The target is a lipocalin/cytosolic fatty-acid binding domain-containing protein from Cytophagales.

Target sequence: MKYVVVPLILLLLFSCNESGDENDPLETVSVDLEKYTGRWYEIASFPNTFQEGCKCTYAEYTKKEDYIKVYNRCIQDGEVSDISGKAFPAGEGKLKVQFFWPFKGDYYVIDVGDNYEYALVGAPSRGSLWILSRTREIDDDLFNRLVKLAEDNGFDTSQLQKTPQEGCES

Starting minibinder sequence: DEEQERLIKKAAKIAKQFFPDYTEEEIEELLREAIEENRLYFIAAGVIIYVKDGKLYVYDLREQQ

Predicted starting complex, target first:
């Protein structure tokens, strides 16, 4: 601000305060990255420019020594569309995913099933959200609980779109 | 230079559509880093943004319709 210069007090405020606005800290759960590996089918997500027209969307995560290899795939206009990238651990239940240097995306695990059968993942901005499962479908009760959990965490779930998973190969 | 500054702002508005969790200002800073490091090759969904010889190039093929 042009009237006040208090750099030392500002540092203390940032380190001591998590003051609320609509981008309050997004809480995560602890994740065992060994159990989190493997294939995750996308059940639903917010619209995004990368995924326009995608069907049969899934991610495959492979643990490496210093990162997780990320392989995303869908069928787009009748053709396979895929990309590989890296996810870097960034705290408990938090990853930073990179496909195009220098851009990174925040990947926060909001919830994961006790048997790693589903996951709810979002960005701390609340601008991105994914419902993931080990199977191409989940029951309505689980879906509705995950939508409610996302709403409770400040996501506008009216944007949520179910991902077409019918008639997909493996 | 003035053309590169214009392209940085243009690229940031386009990239915001792909990385909505960044602000445009944050994307501009990342693009300046990419120019300095001579390192960016982004091709997705009808958009091409890259750095070659320390210069930014931006092509949005979606705008030509």
């Amino acid at each position: 601000m042009k009237y006040v210069v208090v750099p030392l007090i500002l540092l203390l405020l940032f380190s001591c305060n998590e003051s609320g606005d609509e981008n309050d800290p997004l809480e995560t759960v602890s994740v065992d990255l060994e159990k989190y590996t493997g294939r995750w089918y996308e059940i639903a997500s917010f619209p995004n420019t990368f995924q326009e027209g995608c069907k049969c969307t899934y991610a495959e995560y492979t643990k490496k020594e210093d990162y997780i290899k990320v392989y995303n795939r869908c069928i787009q206009d009748g053709e396979v569309s895929d990309i590989s990238g890296k996810a870097f651990p960034a705290g408990e239940g938090k990853l930073k995913v990179q496909f195009f240097w220098p851009f990174k995306g925040d990947y926060y695990v909001i919830d994961v099933g006790d048997n790693y059968e589903y996951a709810l993942v979002g960005a701390p901005s609340r601008g991105s959200l994914w419902i993931l499962s080990r199977t191409r479908e989940i029951d309505d009760d689980l879906f509705n609980r995950l939508v409610k959990l996302a709403e409770d965490n400040g996501f506008d779930t009216s944007q949520l779109q179910k991902t077409p998973q019918e008639g997909c190969e493996s | 230079d003035e053309e590169q500054e214009r392209l940085i702002k243009k690229a940031a508005k386009i990239a915001k559509q792909f990385f909505p969790d960044y602000t445009e200002e944050e994307i501009e800073e990342l693009l300046r880093e990419a120019i300095e490091e001579n390192r960016l090759y982004f091709i997705a969904a009808g958009v091409i943004i890259y750095v070659k010889d320390g210069k930014l190039y931006v092509y949005d093929l979606r705008e030509q319709q």

Every structure and binding outcome here comes from computation rather than experiment.

## Mutant 1: F19L

The template, meaning the best design so far, is initially the starting binder. Its loop residue F19 rests against target F50 and F103. Swap in F19L and the binder ends up far weaker in the prediction, with no reliable placement on the target. Leucine is still hydrophobic, so the size or flat face of the ring probably matters.

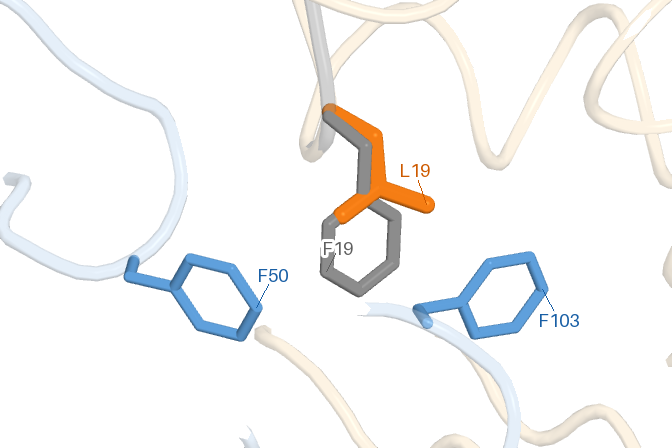
F19L overlaid on the template's pose near target F50 and F103, with the old side chain gray, the new one orange and target residues blue. Throughout, dashed lines are the polar contacts of just the one model drawn; the text counts only contacts that most of the models share.

## Mutant 2: F42I

F42, on the binder's first strand, contacts target F50 and F100. By the model's reckoning, F42I binds about as well as the template, which is kept. I42 meets target F100 and F103, while binder A34 loses contact with target P102. This aromatic patch seems to accept more than one hydrophobic shape here.

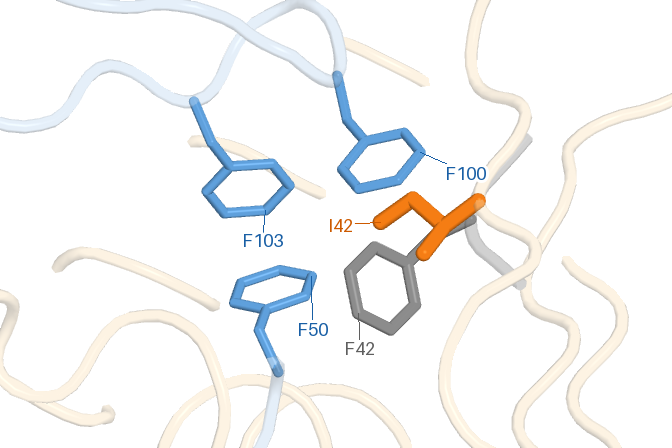
F42I with target F50, F100 and F103.

## Mutant 3: F19A

F19A reduces the ring lying against target F50 and F103 to a methyl group. The predicted result: binding sharply down from the template. The model finds no dependable pose, consistent with alanine being too small to cover these aromatic partners.

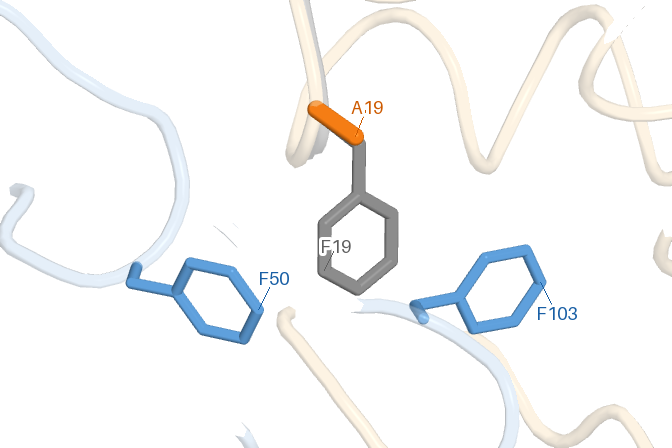
F19A overlaid on the template's pose, beside target F50 and F103.

## Mutant 4: D21S

Binder loop residue D21 lies against target S125 and hydrogen-bonds to it and to S128. In the model, D21S renders the binder less sticky toward the target. S21 makes no lasting contact, and binder A34 loses touch with target P102. Serine probably lacks the reach of aspartate, whose carboxylate is a good acceptor for hydroxyl groups.

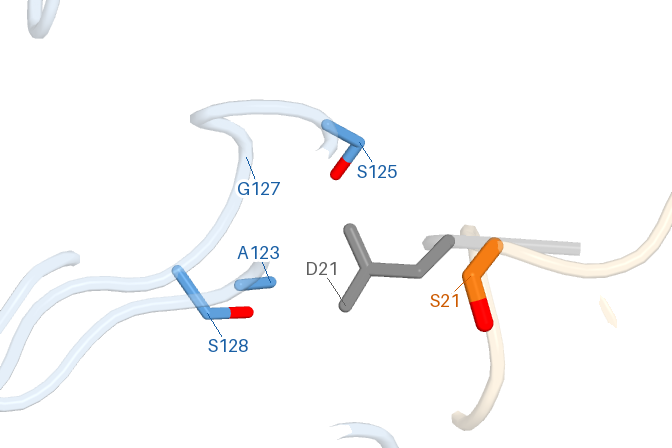
D21S with target A123, S125, G127 and S128.

## Mutant 5: L40A

L40, in a binder loop, only grazes target W101, P102 and F103. With L40A, the binder's predicted rank falls far below the template's, and its position becomes uncertain. Such light contacts do not explain the loss; leucine may support the binder's own fold.

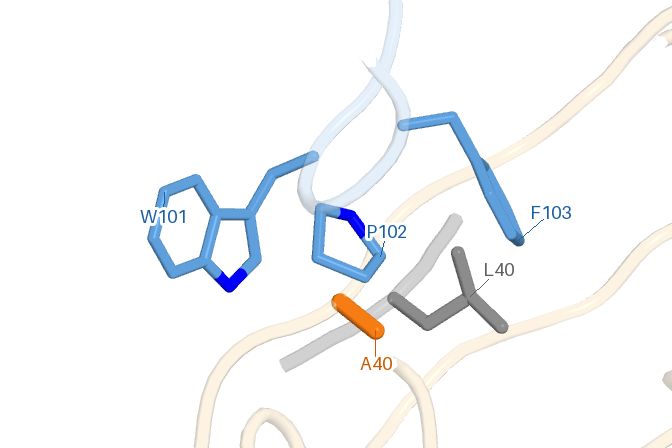
L40A with target W101, P102 and F103.

## Mutant 6: F18T

F18, on the binder's first helix, presses against target T49 and F50. Swap in F18T and the modelled binder ends up much weaker, without a convincing pose. Threonine likely offers too little nonpolar surface, and its beta-branched shape is less suited to a helix.

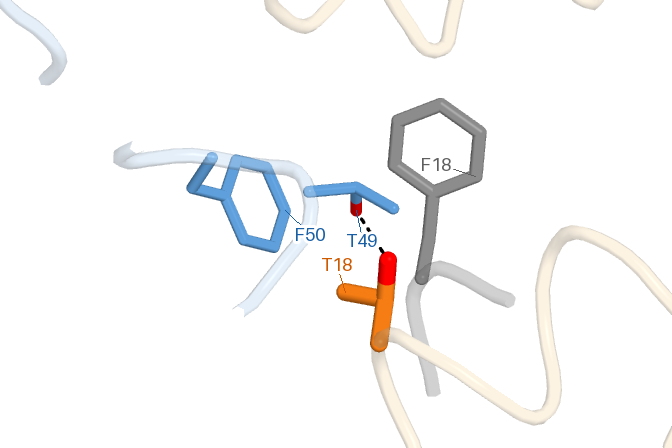
F18T with target T49 and F50.

## Mutant 7: E33Q

E33, on the binder's second helix, lies against target W101. By the model's reckoning, E33Q is about as good a binder as the template, and it is not carried forward. Q33 still contacts W101, suggesting that the charge matters little here.

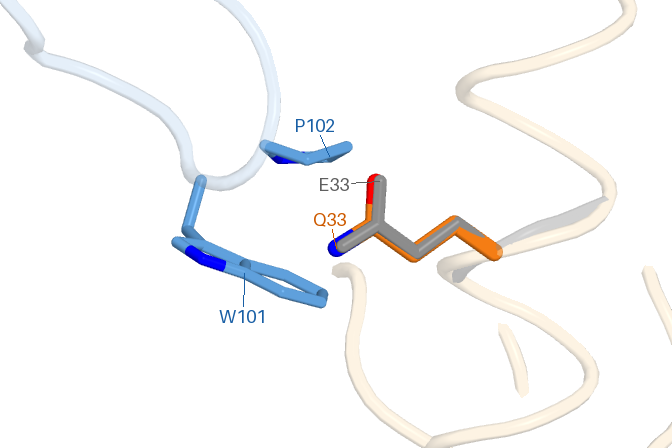
E33Q near target W101 and P102, with the template overlaid on the mutant's pose.

## Mutant 8: A34D

A34D puts a carboxylate on the binder's second helix, where alanine meets target P102. The computed outcome: binding far down against the template. No trustworthy complex emerges. Aspartate probably crowds the proline or buries a charge without a partner.

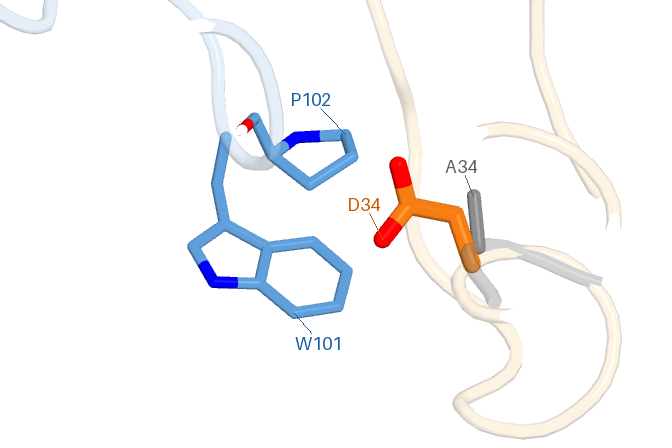
A34D overlaid on the template's pose, beside target W101 and P102.

## Mutant 9: Q17L+R39K

Q17, on the binder's first helix, hydrogen-bonds through its backbone to target T49, and binder loop residue R39 leans on target W101. Q17L+R39K is predicted to render the binder less sticky. K39 retains the W101 contact, but L17 merely brushes T49. The lost hydrogen bond may be responsible, though neither substitution is tested alone.

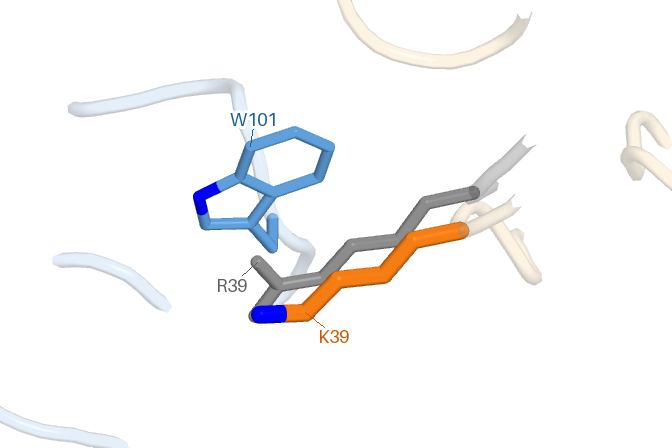
R39K with target W101.

## Mutant 10: L30S

L30, on the binder's second helix, nestles against target P102 and F103. With L30S, the binder is expected to rank far below the template. The model cannot settle on a pose, plausibly because a small polar serine leaves these nonpolar rings uncovered.

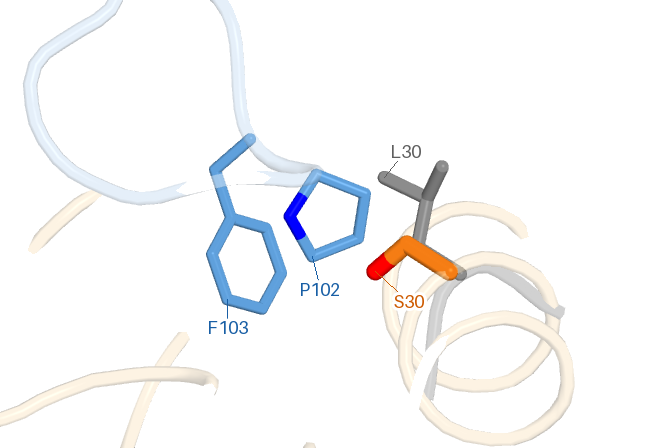
L30S overlaid on the template's pose, beside target P102 and F103.

## Mutant 11: Y22W+F42I

Binder loop residue Y22 contacts target F103 and K104 and hydrogen-bonds to the K104 backbone; binder F42 meets target F50 and F100. Swap in Y22W+F42I and the binder ends up far weaker by prediction, with no reliable placement. Since F42I alone changes little, suspicion falls on Y22W, whose bulkier ring lacks tyrosine's hydroxyl. A joint effect remains possible.

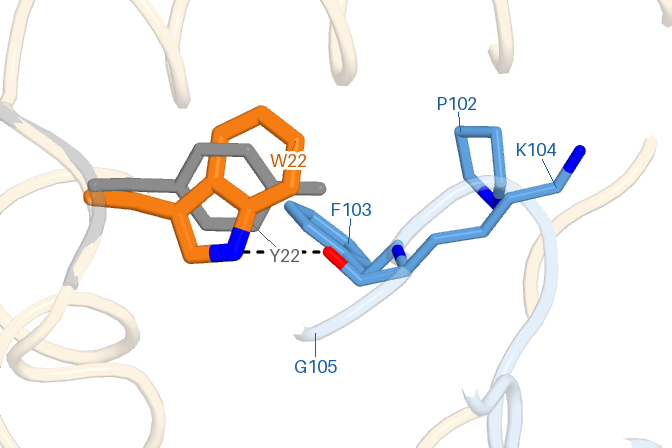
Y22W with target P102, F103, K104 and G105.

## Mutant 12: Y22M+R39M

Methionines replace binder Y22, beside target F103 and K104, and binder R39, beside target W101. By the model's reckoning, this mutant is a much weaker binder than the template, and its pose is unresolved. Both mutants lacking Y22 fare badly, hinting that its ring and hydrogen bond matter, but R39M could contribute too.

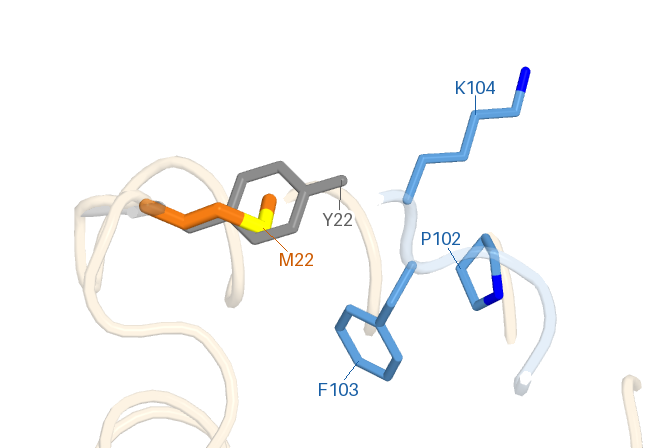
Y22M overlaid on the template's pose, beside target P102, F103 and K104.

## Mutant 13: F18I

F18I exchanges the binder ring that contacts target T49 and F50 for a branched aliphatic group. The prediction: binding steeply down from the template, with no credible pose. Hydrophobicity alone appears insufficient. Isoleucine and threonine are both beta-branched and nonaromatic, so either helix strain or the missing ring could explain both results.

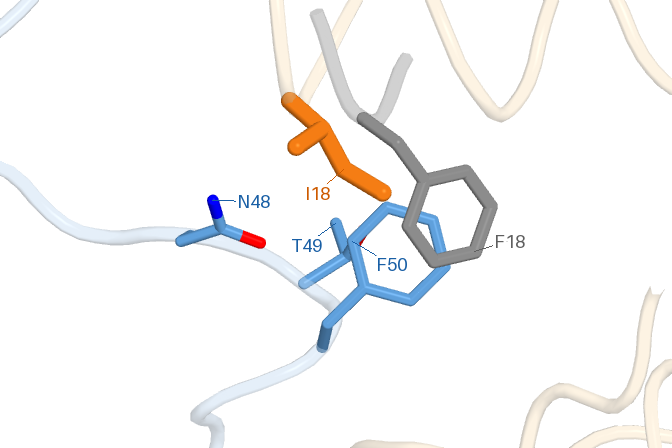
F18I with target N48, T49 and F50.

## Mutant 14: E37M+A45Q

E37, on the binder's second helix, contacts target W101, while binder loop residue A45 hardly reaches target T49. In the model, E37M+A45Q renders the binder stickier, and this mutant becomes the template.

M37 keeps the W101 contact, and Q45 lies against target F50 and hydrogen-bonds to its backbone. Methionine may suit the tryptophan ring better than glutamate, while glutamine offers an amide with more reach than alanine. Their contributions cannot be separated.

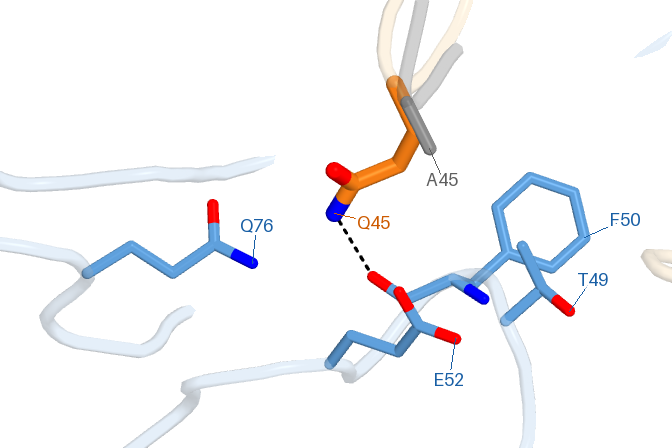
A45Q with target T49, F50, E52 and Q76.

## Mutant 15: F19G+M37W

In the new template, F19 meets target F50 and F103, and M37 meets target W101. With F19G+M37W, the binder's computed rank is far below the template's, and no pose is dependable. The earlier F19 substitutions suggest that losing this ring is explanation enough, so we learn little about W37.

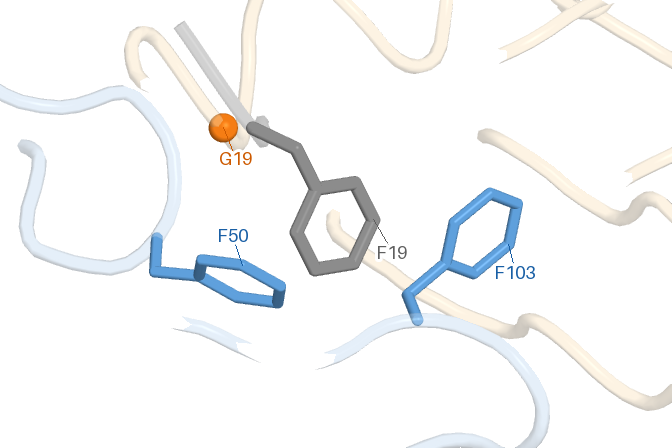
F19G overlaid on the template's pose, beside target F50 and F103.

## Mutant 16: F19L+R39E

This pair alters binder F19, against target F50 and F103, and reverses the charge of binder R39, against target W101. Swap in F19L+R39E and predicted binding ends up far weaker, with no settled placement. F19L alone has a similar effect in the starting design, so the charge reversal need not be the cause.

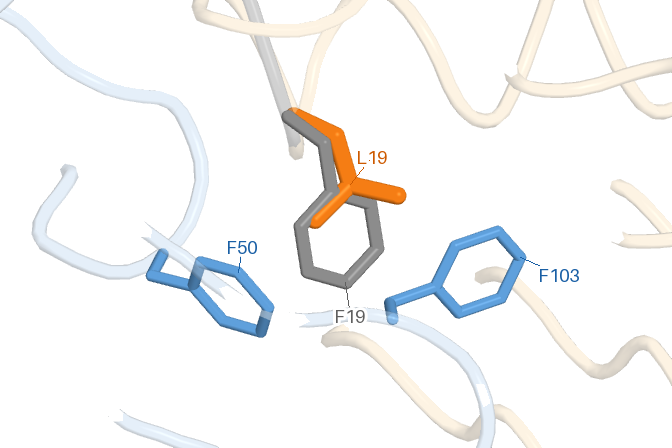
F19L overlaid on the template's pose, beside target F50 and F103.

## Mutant 17: P20Q

Binder loop residue P20 makes only glancing contact with target S128. By the model's reckoning, P20Q is a stronger binder than the template, and it is carried forward.

Q20 hydrogen-bonds to the backbones of target P47 and G127 and rests against N48. Neighbouring binder D21 gains a hydrogen bond to the backbone of target S128. Glutamine probably helps by bridging two target loops, and removing proline may let the binder loop adjust.

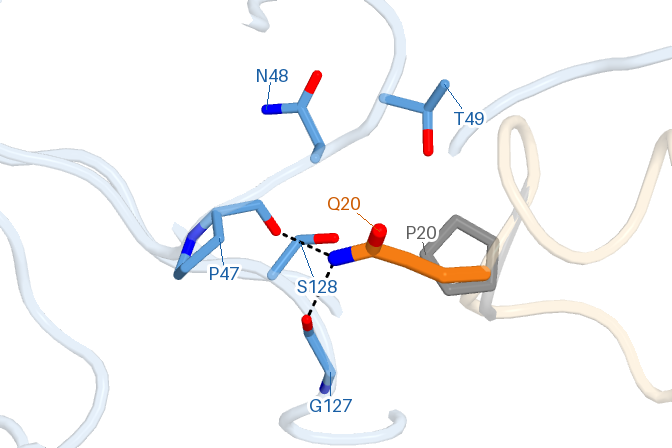
P20Q with target P47, N48, T49, G127 and S128.

## Mutant 18: D21S+M37I

Binder D21 now fits against target A123, S125 and G127, hydrogen-bonding to S125, S128 and the backbones of G127 and S128. Binder M37 contacts target W101. For D21S+M37I, the modelled result: binding far down from the template, with no reliable pose. Losing the aspartate's network is a likely cause, given the earlier D21S result, though beta-branched I37 may add to the cost.

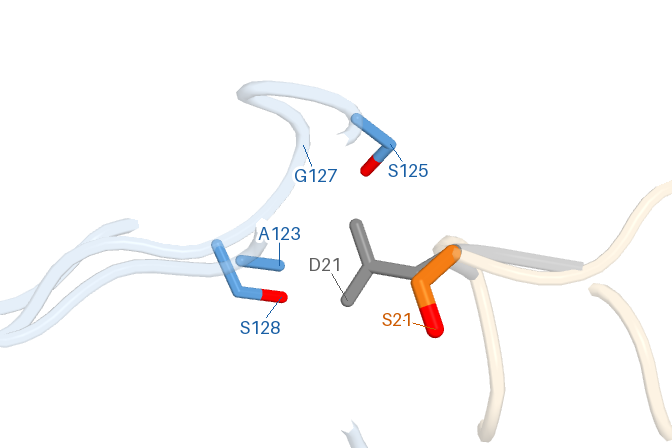
D21S overlaid on the template's pose, beside target A123, S125, G127 and S128.

## What this target wants from a binder

The best design carries P20Q+E37M+A45Q. It is predicted to bind far better than the start, with a confidently modelled interface.

Final sequence: DEEQERLIKKAAKIAKQFFQDYTEEEIEELLREAIEMNRLYFIAQGVIIYVKDGKLYVYDLREQQ

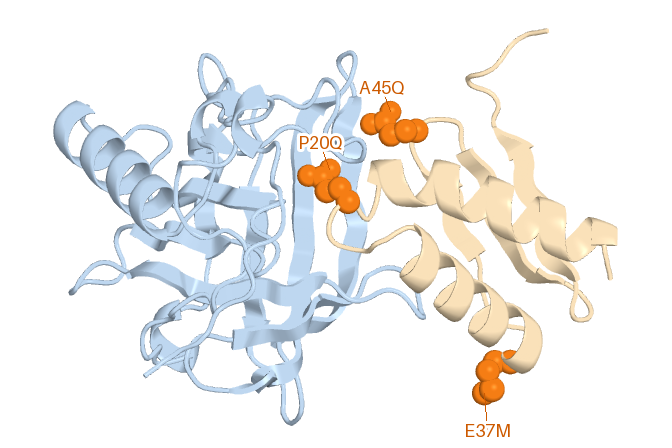
The whole final complex, with the target pale blue, the binder pale orange and side chains that differ from the start as orange spheres.

The predictions favor a binder that covers target F50 and the loop from F100 to F103 with well-fitted nonpolar groups. On the binder, that means phenylalanine at 18 and 19, leucine at 30, a small uncharged residue at 34 and probably tyrosine at 22. L40 is also favored despite its light contact. There is some freedom at 42, which accepts isoleucine, and at 33, which accepts glutamine.

Around that core, the predictions favor polar side chains long enough to reach the target's serines and loop backbones: binder D21, Q20 and, tested only together with M37 against target W101, Q45. They argue against replacing the rings at binder positions 18 and 19, even with aliphatic side chains, against shortening residues 21, 30 or 40, and against placing aspartate at 34 beside target P102.